The SsrA-binding protein of bacteria poses a problem of mixed chemistry. The site considered here combines exposed aliphatic side chains, backbone groups available for hydrogen bonding and a rim rich in lysine. A binder must cover the nonpolar surface while compensating the polar groups it takes out of water. The candidate is a helical minibinder of 92 residues. All structures and binding effects described here are computed, not measured.

Target sequence: MKVVAQNRRARFELEILDTLEAGIVLQGSEVKSLRAGQCEMVDGFVRVETGEAFMHKVRIAEYSHGGYSNHEPTRKRKLLVHKREADQLRVKMEEKGLTIVPLKIYFNEKGKVKVEIGIGRGKKAHDKRKATKDRETKREIDREMRRRR

Starting binder: MDMERFEELVERALEIVEEGDDEEEFEDLLEELGQMMLESGDPDIEELGEKVIILYYKLDDPDKFAKDELSIEELIAKYFSEMEDYIERESQ

The predicted pose of the binder on its target:
């Protein structure tokens, strides 16, 4: 297994609740760029469209030796998952507070390109709700202590 | 697209199917063939290329997509027939 790129922002900003492994439909020039480590995942997200999963806004750099046979760096790319997994992603995509993101792209032991998809919840939104709850709990404790005086 | 290289790869892949050996080489050929077709600039050939890439992934995980009406063997025969038709048209 050789990891090409990881979505560090997603790992930092999201609590990852579940993950799925996907294949991906790539042009030859894109695979060559991935072998060279030329991939930026920070803006990536996943959507289900008509029962199919697509990876958006992941940048695979143009291959320098590709010339006329090259690719659009941020093109939409089809992800290959089980039908059941595509249905799961569609349901989770519609659920409030959940985001679907590509977490990493890698070559597996057979040399096939794979994408790990994460279903996550915002840490900042979660942290804000917890912080508000903790502040309200602290105020309740302070009120109780004042009443006992 | 390099049609001479494409034809060579199709012929090699068909030899492997008939002989029934070297599954790893067959998968490598499917990947390269699919990638070449995706770069062809012809929408019909690009669609076939996508199907070939899907088959490439399906070989490692036969349940990856819900069962098709066609078996993997039948899909191979179908897609390679379509590739041979393309080669014939381009050679005319």
């Amino acid at each position: 297994m050789k990891v090409v790129a990881q979505n560090r922002r997603a790992r930092f900003e999201l609590e990852i609740l579940d993950t799925l492994e996907a294949g991906i439909v790539l042009q030859g020039s894109e695979v060559k760029s991935l072998r060279a480590g030329q991939c930026e995942m920070v803006d990536g997200f996943v959507r289900v469209e008509t029962g199919e999963a697509f990876m958006h806004k992941v940048r695979i750099a143009e291959y320098s030796h590709g010339g006329y046979s090259n690719h659009e760096p941020t093109r939409k790319r089809k992800l290959l998952v089980h039908k059941r997994e595509a249905d799961q992603l569609r349901v989770k995509m519609e659920e409030k507070g959940l985001t679907i993101v590509p977490l990493k792209i890698y070559f597996n032991e057979k040399g096939k390109v794979k994408v790990e998809i994460g279903i996550g919840r915002g840490k900042k939104a979660h942290d804000k709700r917890k912080a508000t709850k903790d502040r309200e709990t602290k105020r309740e404790i302070d009120r109780e202590m004042r009443r006992r005086r | 697209m390099d049609m001479e290289r494409f034809e060579e790869l199709v012929e090699r892949a068909l030899e492997i199917v008939e002989e029934g050996d070297d599954e790893e080489e067959f998968e490598d050929l499917l990947e390269e063939l699919g990638q070449m077709m995706l770069e062809s600039g012809d929408p019909d050939i690009e669609e076939l290329g996508e199907k070939v890439i899907i088959l490439y992934y399906k070989l490692d995980d036969p349940d990856k997509f819900a069962k098709d009406e066609l078996s993997i063997e039948e899909l191979i025969a179908k897609y390679f027939s379509e590739m041979e038709d393309y080669i014939e048209r381009e050679s005319q």

Each mutant is compared with the template, the best design so far. Mutated residues belong to the binder, and the partners they touch belong to the target.

## Mutant 1: positions 27 and 63

The mutations are glutamate 27 to aspartate and aspartate 63 to glycine. Glu27, on helix 2, forms salt bridges with Lys110 and Lys112, while Asp63, in a loop, grazes His82. Set against the template, the mutant is a weaker predicted binder and is dropped. Asp27 pairs only with Lys112, and the Gly63 backbone hydrogen-bonds to His82. The shorter acid may lack reach, although either mutation could be responsible.

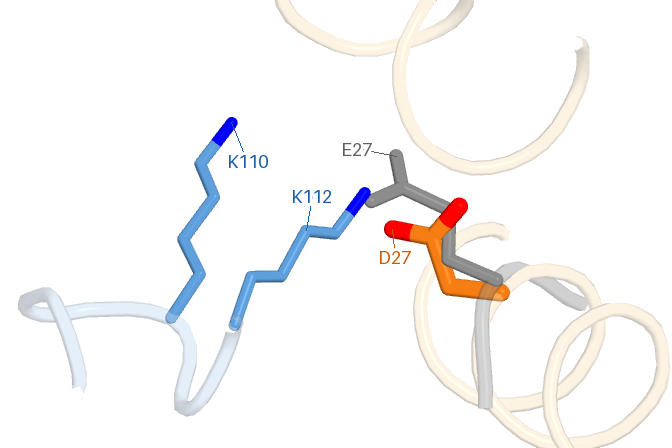
Glutamate 27 to aspartate beside Lys110 and Lys112, with the old side chain gray, the new one orange and target residues blue. The close-ups each come from a single predicted structure, whose polar contacts are dashed; the discussion ignores those that don't recur across predictions.

## Mutant 2: position 71

Serine 71 to threonine alters a loop residue with no lasting target contact. The predicted verdict is neutral for binding, and the template stands. Thr71 finds no steady partner either, which probably explains the indifference.

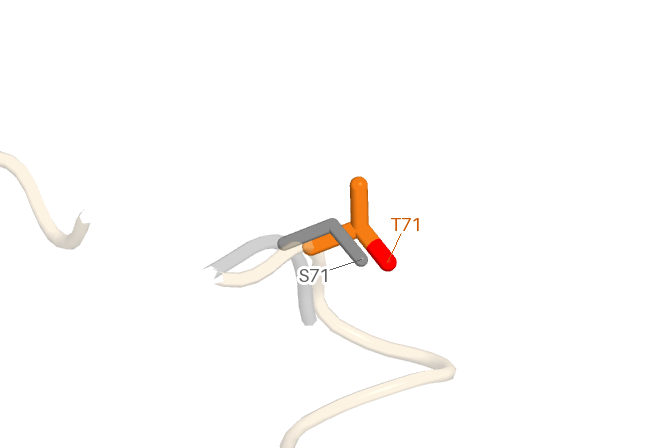
Serine 71 to threonine, with no target residue near enough to draw.

## Mutant 3: positions 56 and 65

Tyrosine 56 to asparagine accompanies phenylalanine 65 to glutamine. Tyr56, on helix 3, lies against Lys112 and hydrogen-bonds to it through its own backbone; Phe65, in the loop, rests on Leu80. The mutant looks like a far worse binder in the model and is discarded. No reliable bound arrangement emerges, so lost aromatic packing is only a plausible cause.

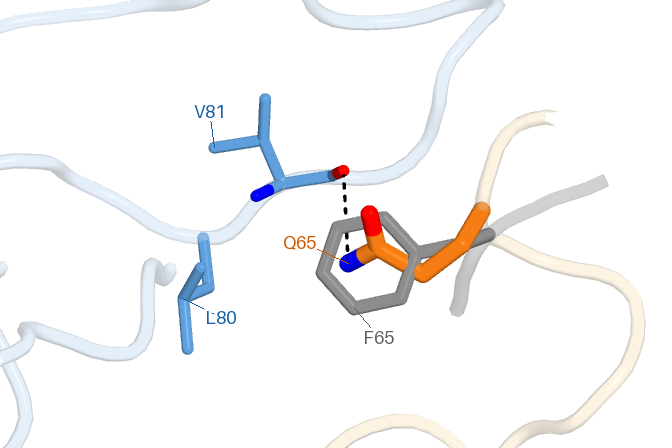
Phenylalanine 65 to glutamine near the target's Leu80 and Val81.

## Mutant 4: position 56

Tyrosine 56 to asparagine, alone, removes the ring that lies against Lys112. The mutation is predicted to be strongly affinity-reducing and is not kept. Asn56 retains the backbone hydrogen bond but loses the packing, suggesting that what matters is the ring's contact with the lysine.

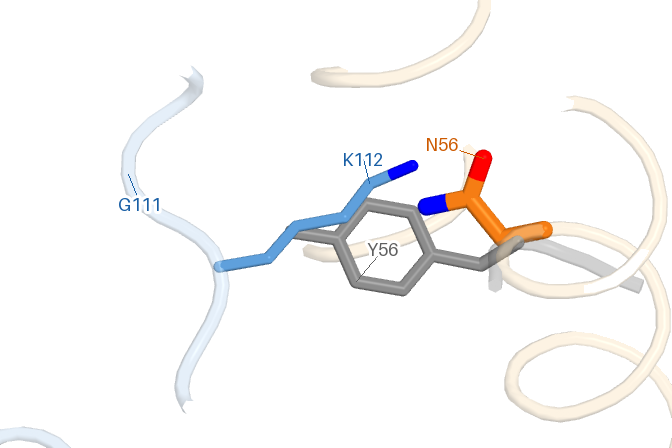
Tyrosine 56 to asparagine beside the target's Gly111 and Lys112.

## Mutant 5: position 56 again

Tyrosine 56 to arginine replaces the same ring on Lys112 with a long cation. The computed verdict is severely detrimental, and tyrosine stays. The binder cannot be placed with confidence. Like asparagine, arginine lacks the aromatic ring, and it may also repel the target's lysines.

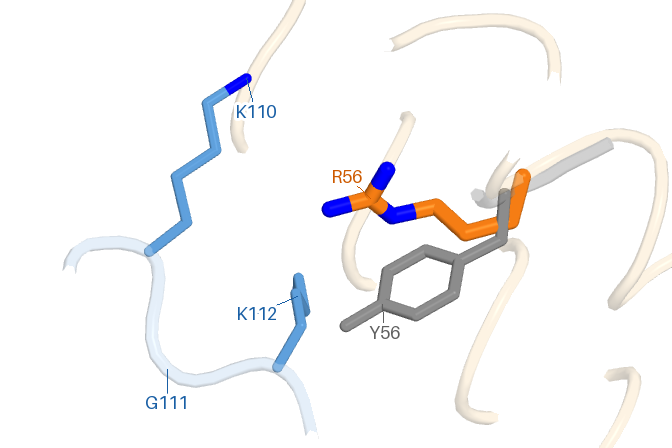
Tyrosine 56 to arginine near the target's Lys110, Gly111 and Lys112.

## Mutant 6: positions 60 and 64

Aspartate 60 to glutamine is paired with lysine 64 to threonine. Asp60, on helix 3, nestles against Lys110 and Lys112 in salt bridges. Lys64, in the loop, lies along Leu80, Val81 and His82, hydrogen-bonding to His82 and the backbones of Glu21 and Leu80. The pair is predicted to render the binder far less potent and is rejected. No dependable complex results. Neutralizing Asp60 is a likely cost, but it is not tested alone.

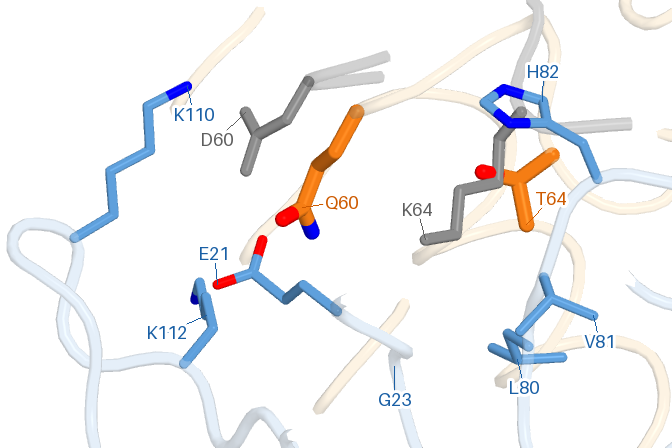
Aspartate 60 to glutamine and lysine 64 to threonine, with target residues including Leu80, His82, Lys110 and Lys112.

## Mutant 7: positions 35 and 65

Glutamine 35 to asparagine shortens a helix 2 residue touching Gln27 and Gly28, while phenylalanine 65 to alanine removes the ring on Leu80. The mutant is a weaker predicted binder than the template, which stands. Asn35 touches only Gly28, and Ala65 trades Leu80 packing for a main-chain hydrogen bond with Val81. Lost surface contact at either site could account for this.

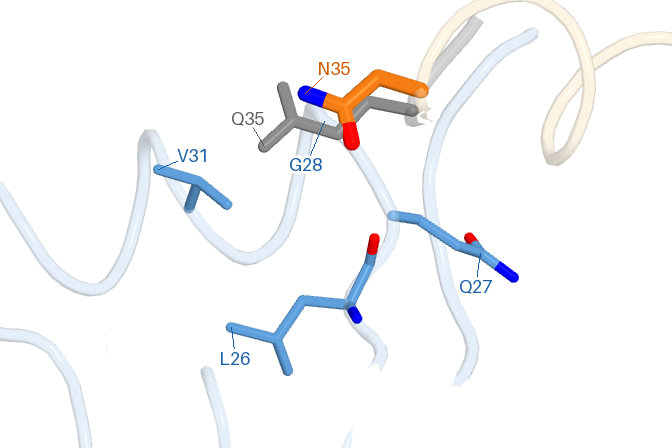
Glutamine 35 to asparagine near the target's Gln27, Gly28 and Val31.

## Mutant 8: position 38

Leucine 38 to asparagine changes a helix 2 residue seated on Val25. The modelled effect is destabilizing for binding, so leucine remains. Asn38 merely brushes Val25, Leu26 and Gln27; a polar amide is presumably poor cover for valine.

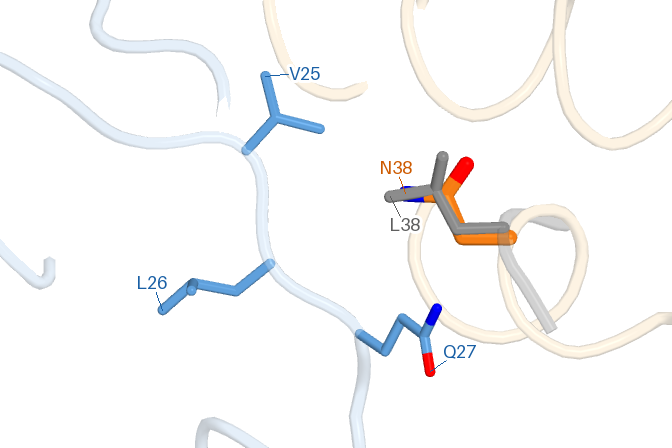
Leucine 38 to asparagine beside the target's Val25, Leu26 and Gln27.

## Mutant 9: positions 61 and 66

Aspartate 61 to glutamate and alanine 66 to isoleucine both fall in the loop. Asp61 hydrogen-bonds to His82, whereas Ala66 has no steady partner. The mutant looks neither better nor worse in predicted binding and is not adopted. Glu61 exchanges His82 for a salt bridge with Lys114 but approaches the like-charged Glu21, so gain and cost may cancel. Ile66 remains unengaged.

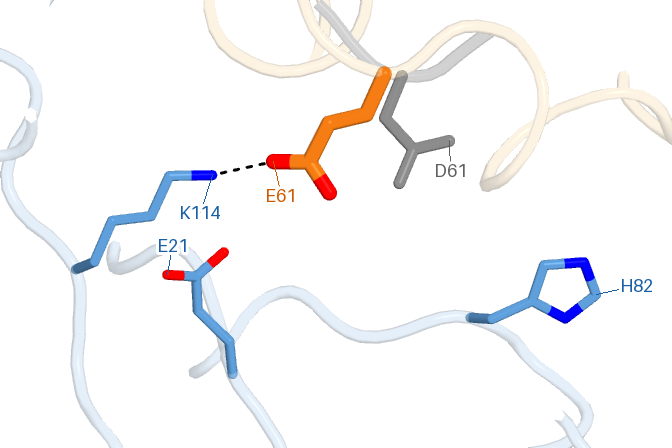
Aspartate 61 to glutamate among the target's Glu21, His82 and Lys114.

## Mutant 10: positions 39 and 53

Glutamate 39 to leucine comes with isoleucine 53 to proline. Glu39, on helix 2, contacts Gln27 and hydrogen-bonds to the backbone of Gly28 and Ser29; Ile53, on helix 3, covers Val25. The pair is computed to be sharply affinity-reducing and is discarded. No trustworthy binding geometry is found. Leucine cannot replace the carboxylate's hydrogen bonds, and proline may distort helix 3; either might suffice.

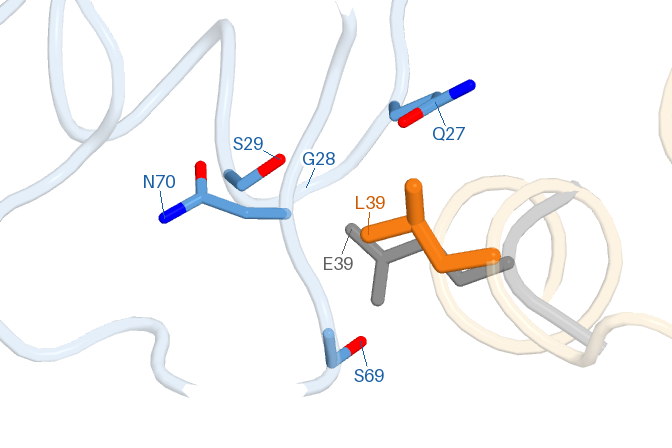
Glutamate 39 to leucine, laid onto the template's pose, near the target's Gln27, Gly28 and Ser29.

## Mutant 11: positions 35 and 65 again

Glutamine 35 to glutamate and phenylalanine 65 to proline alter, respectively, the contact with Gln27 and Gly28 and that with Leu80. The predicted verdict is beneficial, and this mutant becomes the template. Glu35 additionally reaches Val31. Pro65 keeps the Leu80 packing and adds a main-chain hydrogen bond with Lys83, while the binder's Glu39 gains contact with Gly28 and a hydrogen bond to Ser29. Proline may preorganize the loop, though the credit cannot be divided here.

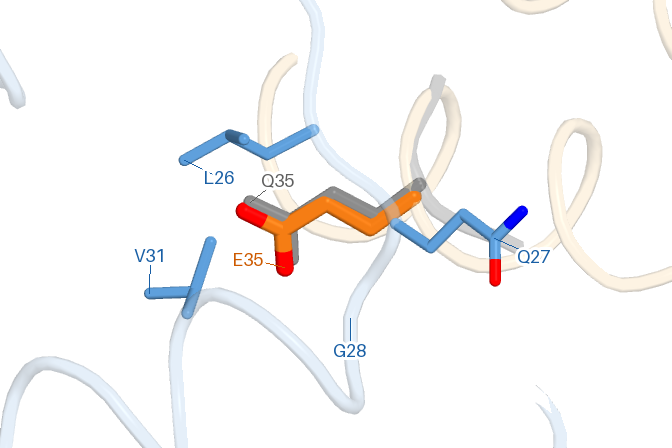
Glutamine 35 to glutamate near the target's Gln27, Gly28 and Val31.

## Mutant 12: position 65

Proline 65 to glutamine replaces the residue engaging Leu80 and Lys83. It is expected to render the binder less potent, and proline stays. Gln65 only skims Leu80 and Val81, the Lys83 bond disappears, and the binder's Lys64 releases the Glu21 backbone. This isolates a contribution from proline, plausibly through its rigid, nonpolar ring.

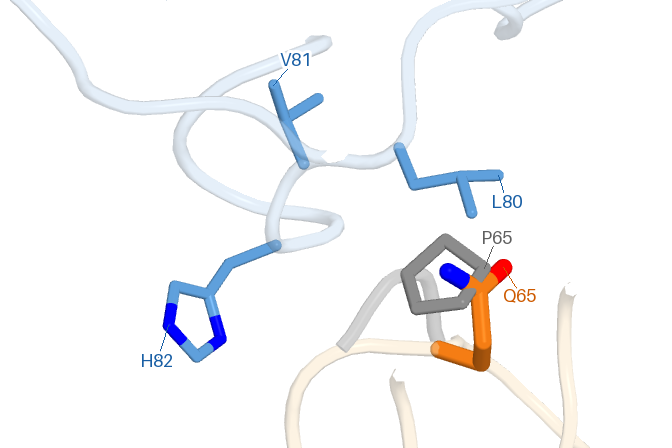
Proline 65 to glutamine beside the target's Leu80, Val81 and His82.

## Mutant 13: positions 27 and 65

Glutamate 27 to glutamine neutralizes a partner of Lys110 and Lys112, and proline 65 to glycine changes the residue meeting Leu80 and Lys83. Set against the template, the mutant binds more weakly in the model and is dropped. Gln27 hydrogen-bonds to Lys112, and Gly65 bonds to Val81, backbone to backbone. Lost charge pairing and a looser loop may both contribute.

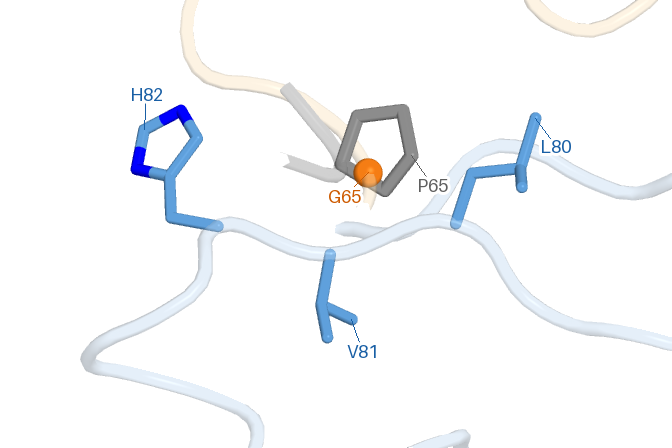
Proline 65 to glycine beside the target's Leu80, Val81 and His82.

## Mutant 14: position 35

Glutamate 35 to glycine removes the side chain touching Gln27, Gly28 and Val31. The predicted verdict is stabilizing for binding, and the mutant becomes the template. Gly35 forms a main-chain hydrogen bond with Gly28, and the binder's Glu31 gains a salt bridge with the target's Arg35. Removing the side chain altogether probably lets helix 2 settle closer.

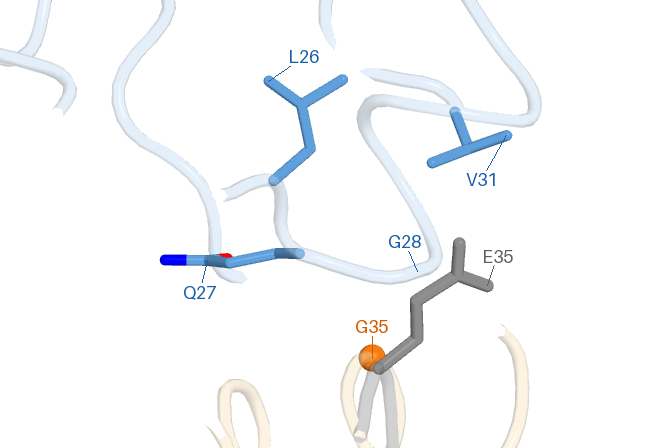
Glutamate 35 to glycine near the target's Gln27, Gly28 and Val31.

## Mutant 15: positions 27 and 57

Glutamate 27 to lysine reverses the charge facing Lys110 and Lys112. Tyrosine 57 to histidine alters a helix 3 residue that contacts Gly23, Leu80 and Lys114 and hydrogen-bonds to the backbones of Ile24 and Val113. The mutant looks like a far worse binder by prediction and is rejected. Lys27 loses the salt bridges and confronts Lys110, while His57 loses Val113 and Lys114. The binder's Leu38 also leaves Val25, and its Tyr56 loses the bond to Lys112. Repulsion and a shorter ring may together unseat the helices.

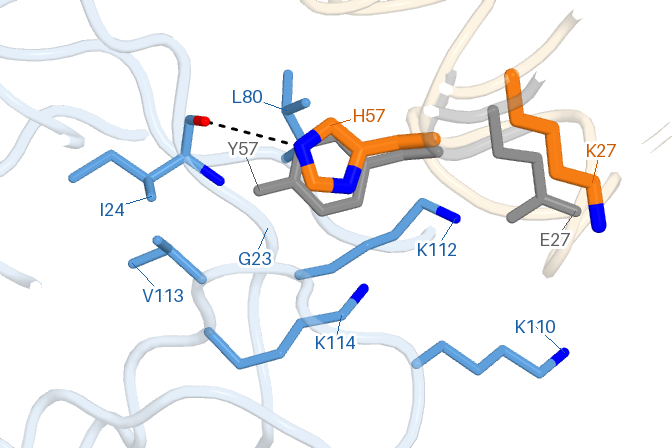
Glutamate 27 to lysine and tyrosine 57 to histidine, with target residues including Ile24, Leu80, Lys110 and Val113.

## Mutant 16: positions 53 and 64

Isoleucine 53 to leucine changes a contact with Val25. Lysine 64 to threonine shortens a residue lying along Leu80, Val81 and His82, near the like-charged Lys114. The pair is predicted to be affinity-neutral, and the template stands. Leu53 still covers Val25, while Thr64 scarcely reaches Leu80 and His82. The binder's Asp61 and Asp63 settle on His82, and its Pro65 exchanges the Lys83 bond for Val81 contact, so the loop may be compensating.

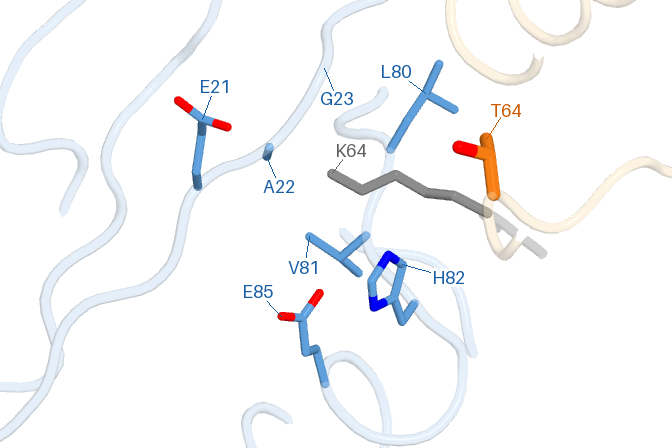
Lysine 64 to threonine near the target's Glu21, Leu80, Val81 and His82.

## What the site asks of a binder

The best design is mutant 14, which differs from the start by glutamine 35 to glycine and phenylalanine 65 to proline and is predicted to bind far better.

Final binder: MDMERFEELVERALEIVEEGDDEEEFEDLLEELGGMMLESGDPDIEELGEKVIILYYKLDDPDKPAKDELSIEELIAKYFSEMEDYIERESQ

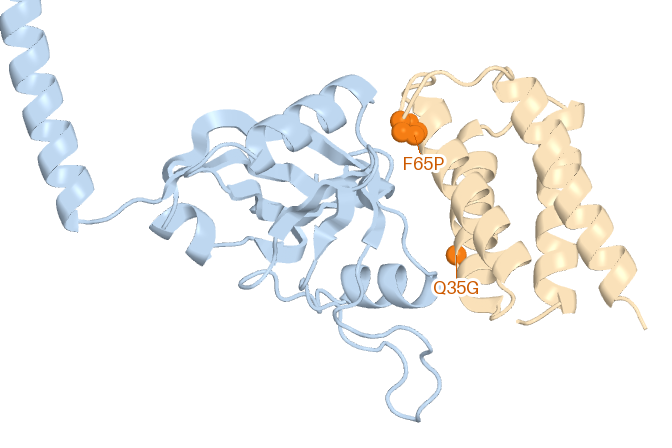
The final complex, with the target pale blue, the binder pale orange and the changes at positions 35 and 65 as orange spheres.

The predictions favor a ring at binder position 56 against Lys112 and a nonpolar side chain at 38 on Val25, where isoleucine or leucine also appears to serve at 53. They favor glycine at 35, facing Gly28, and proline at 65 in the loop. Evidence from paired mutations, which is less certain, supports acids at 27 and 60 for the target's lysines, and the binder's Glu39 and Tyr57 for exposed target backbone.

Binder positions 61, 64, 66 and 71 appear to tolerate the substitutions tried. The predictions argue against removing the tyrosine rings, placing polar groups on Val25, neutralizing or reversing the charge facing Lys110 and Lys112, and introducing proline into helix 3.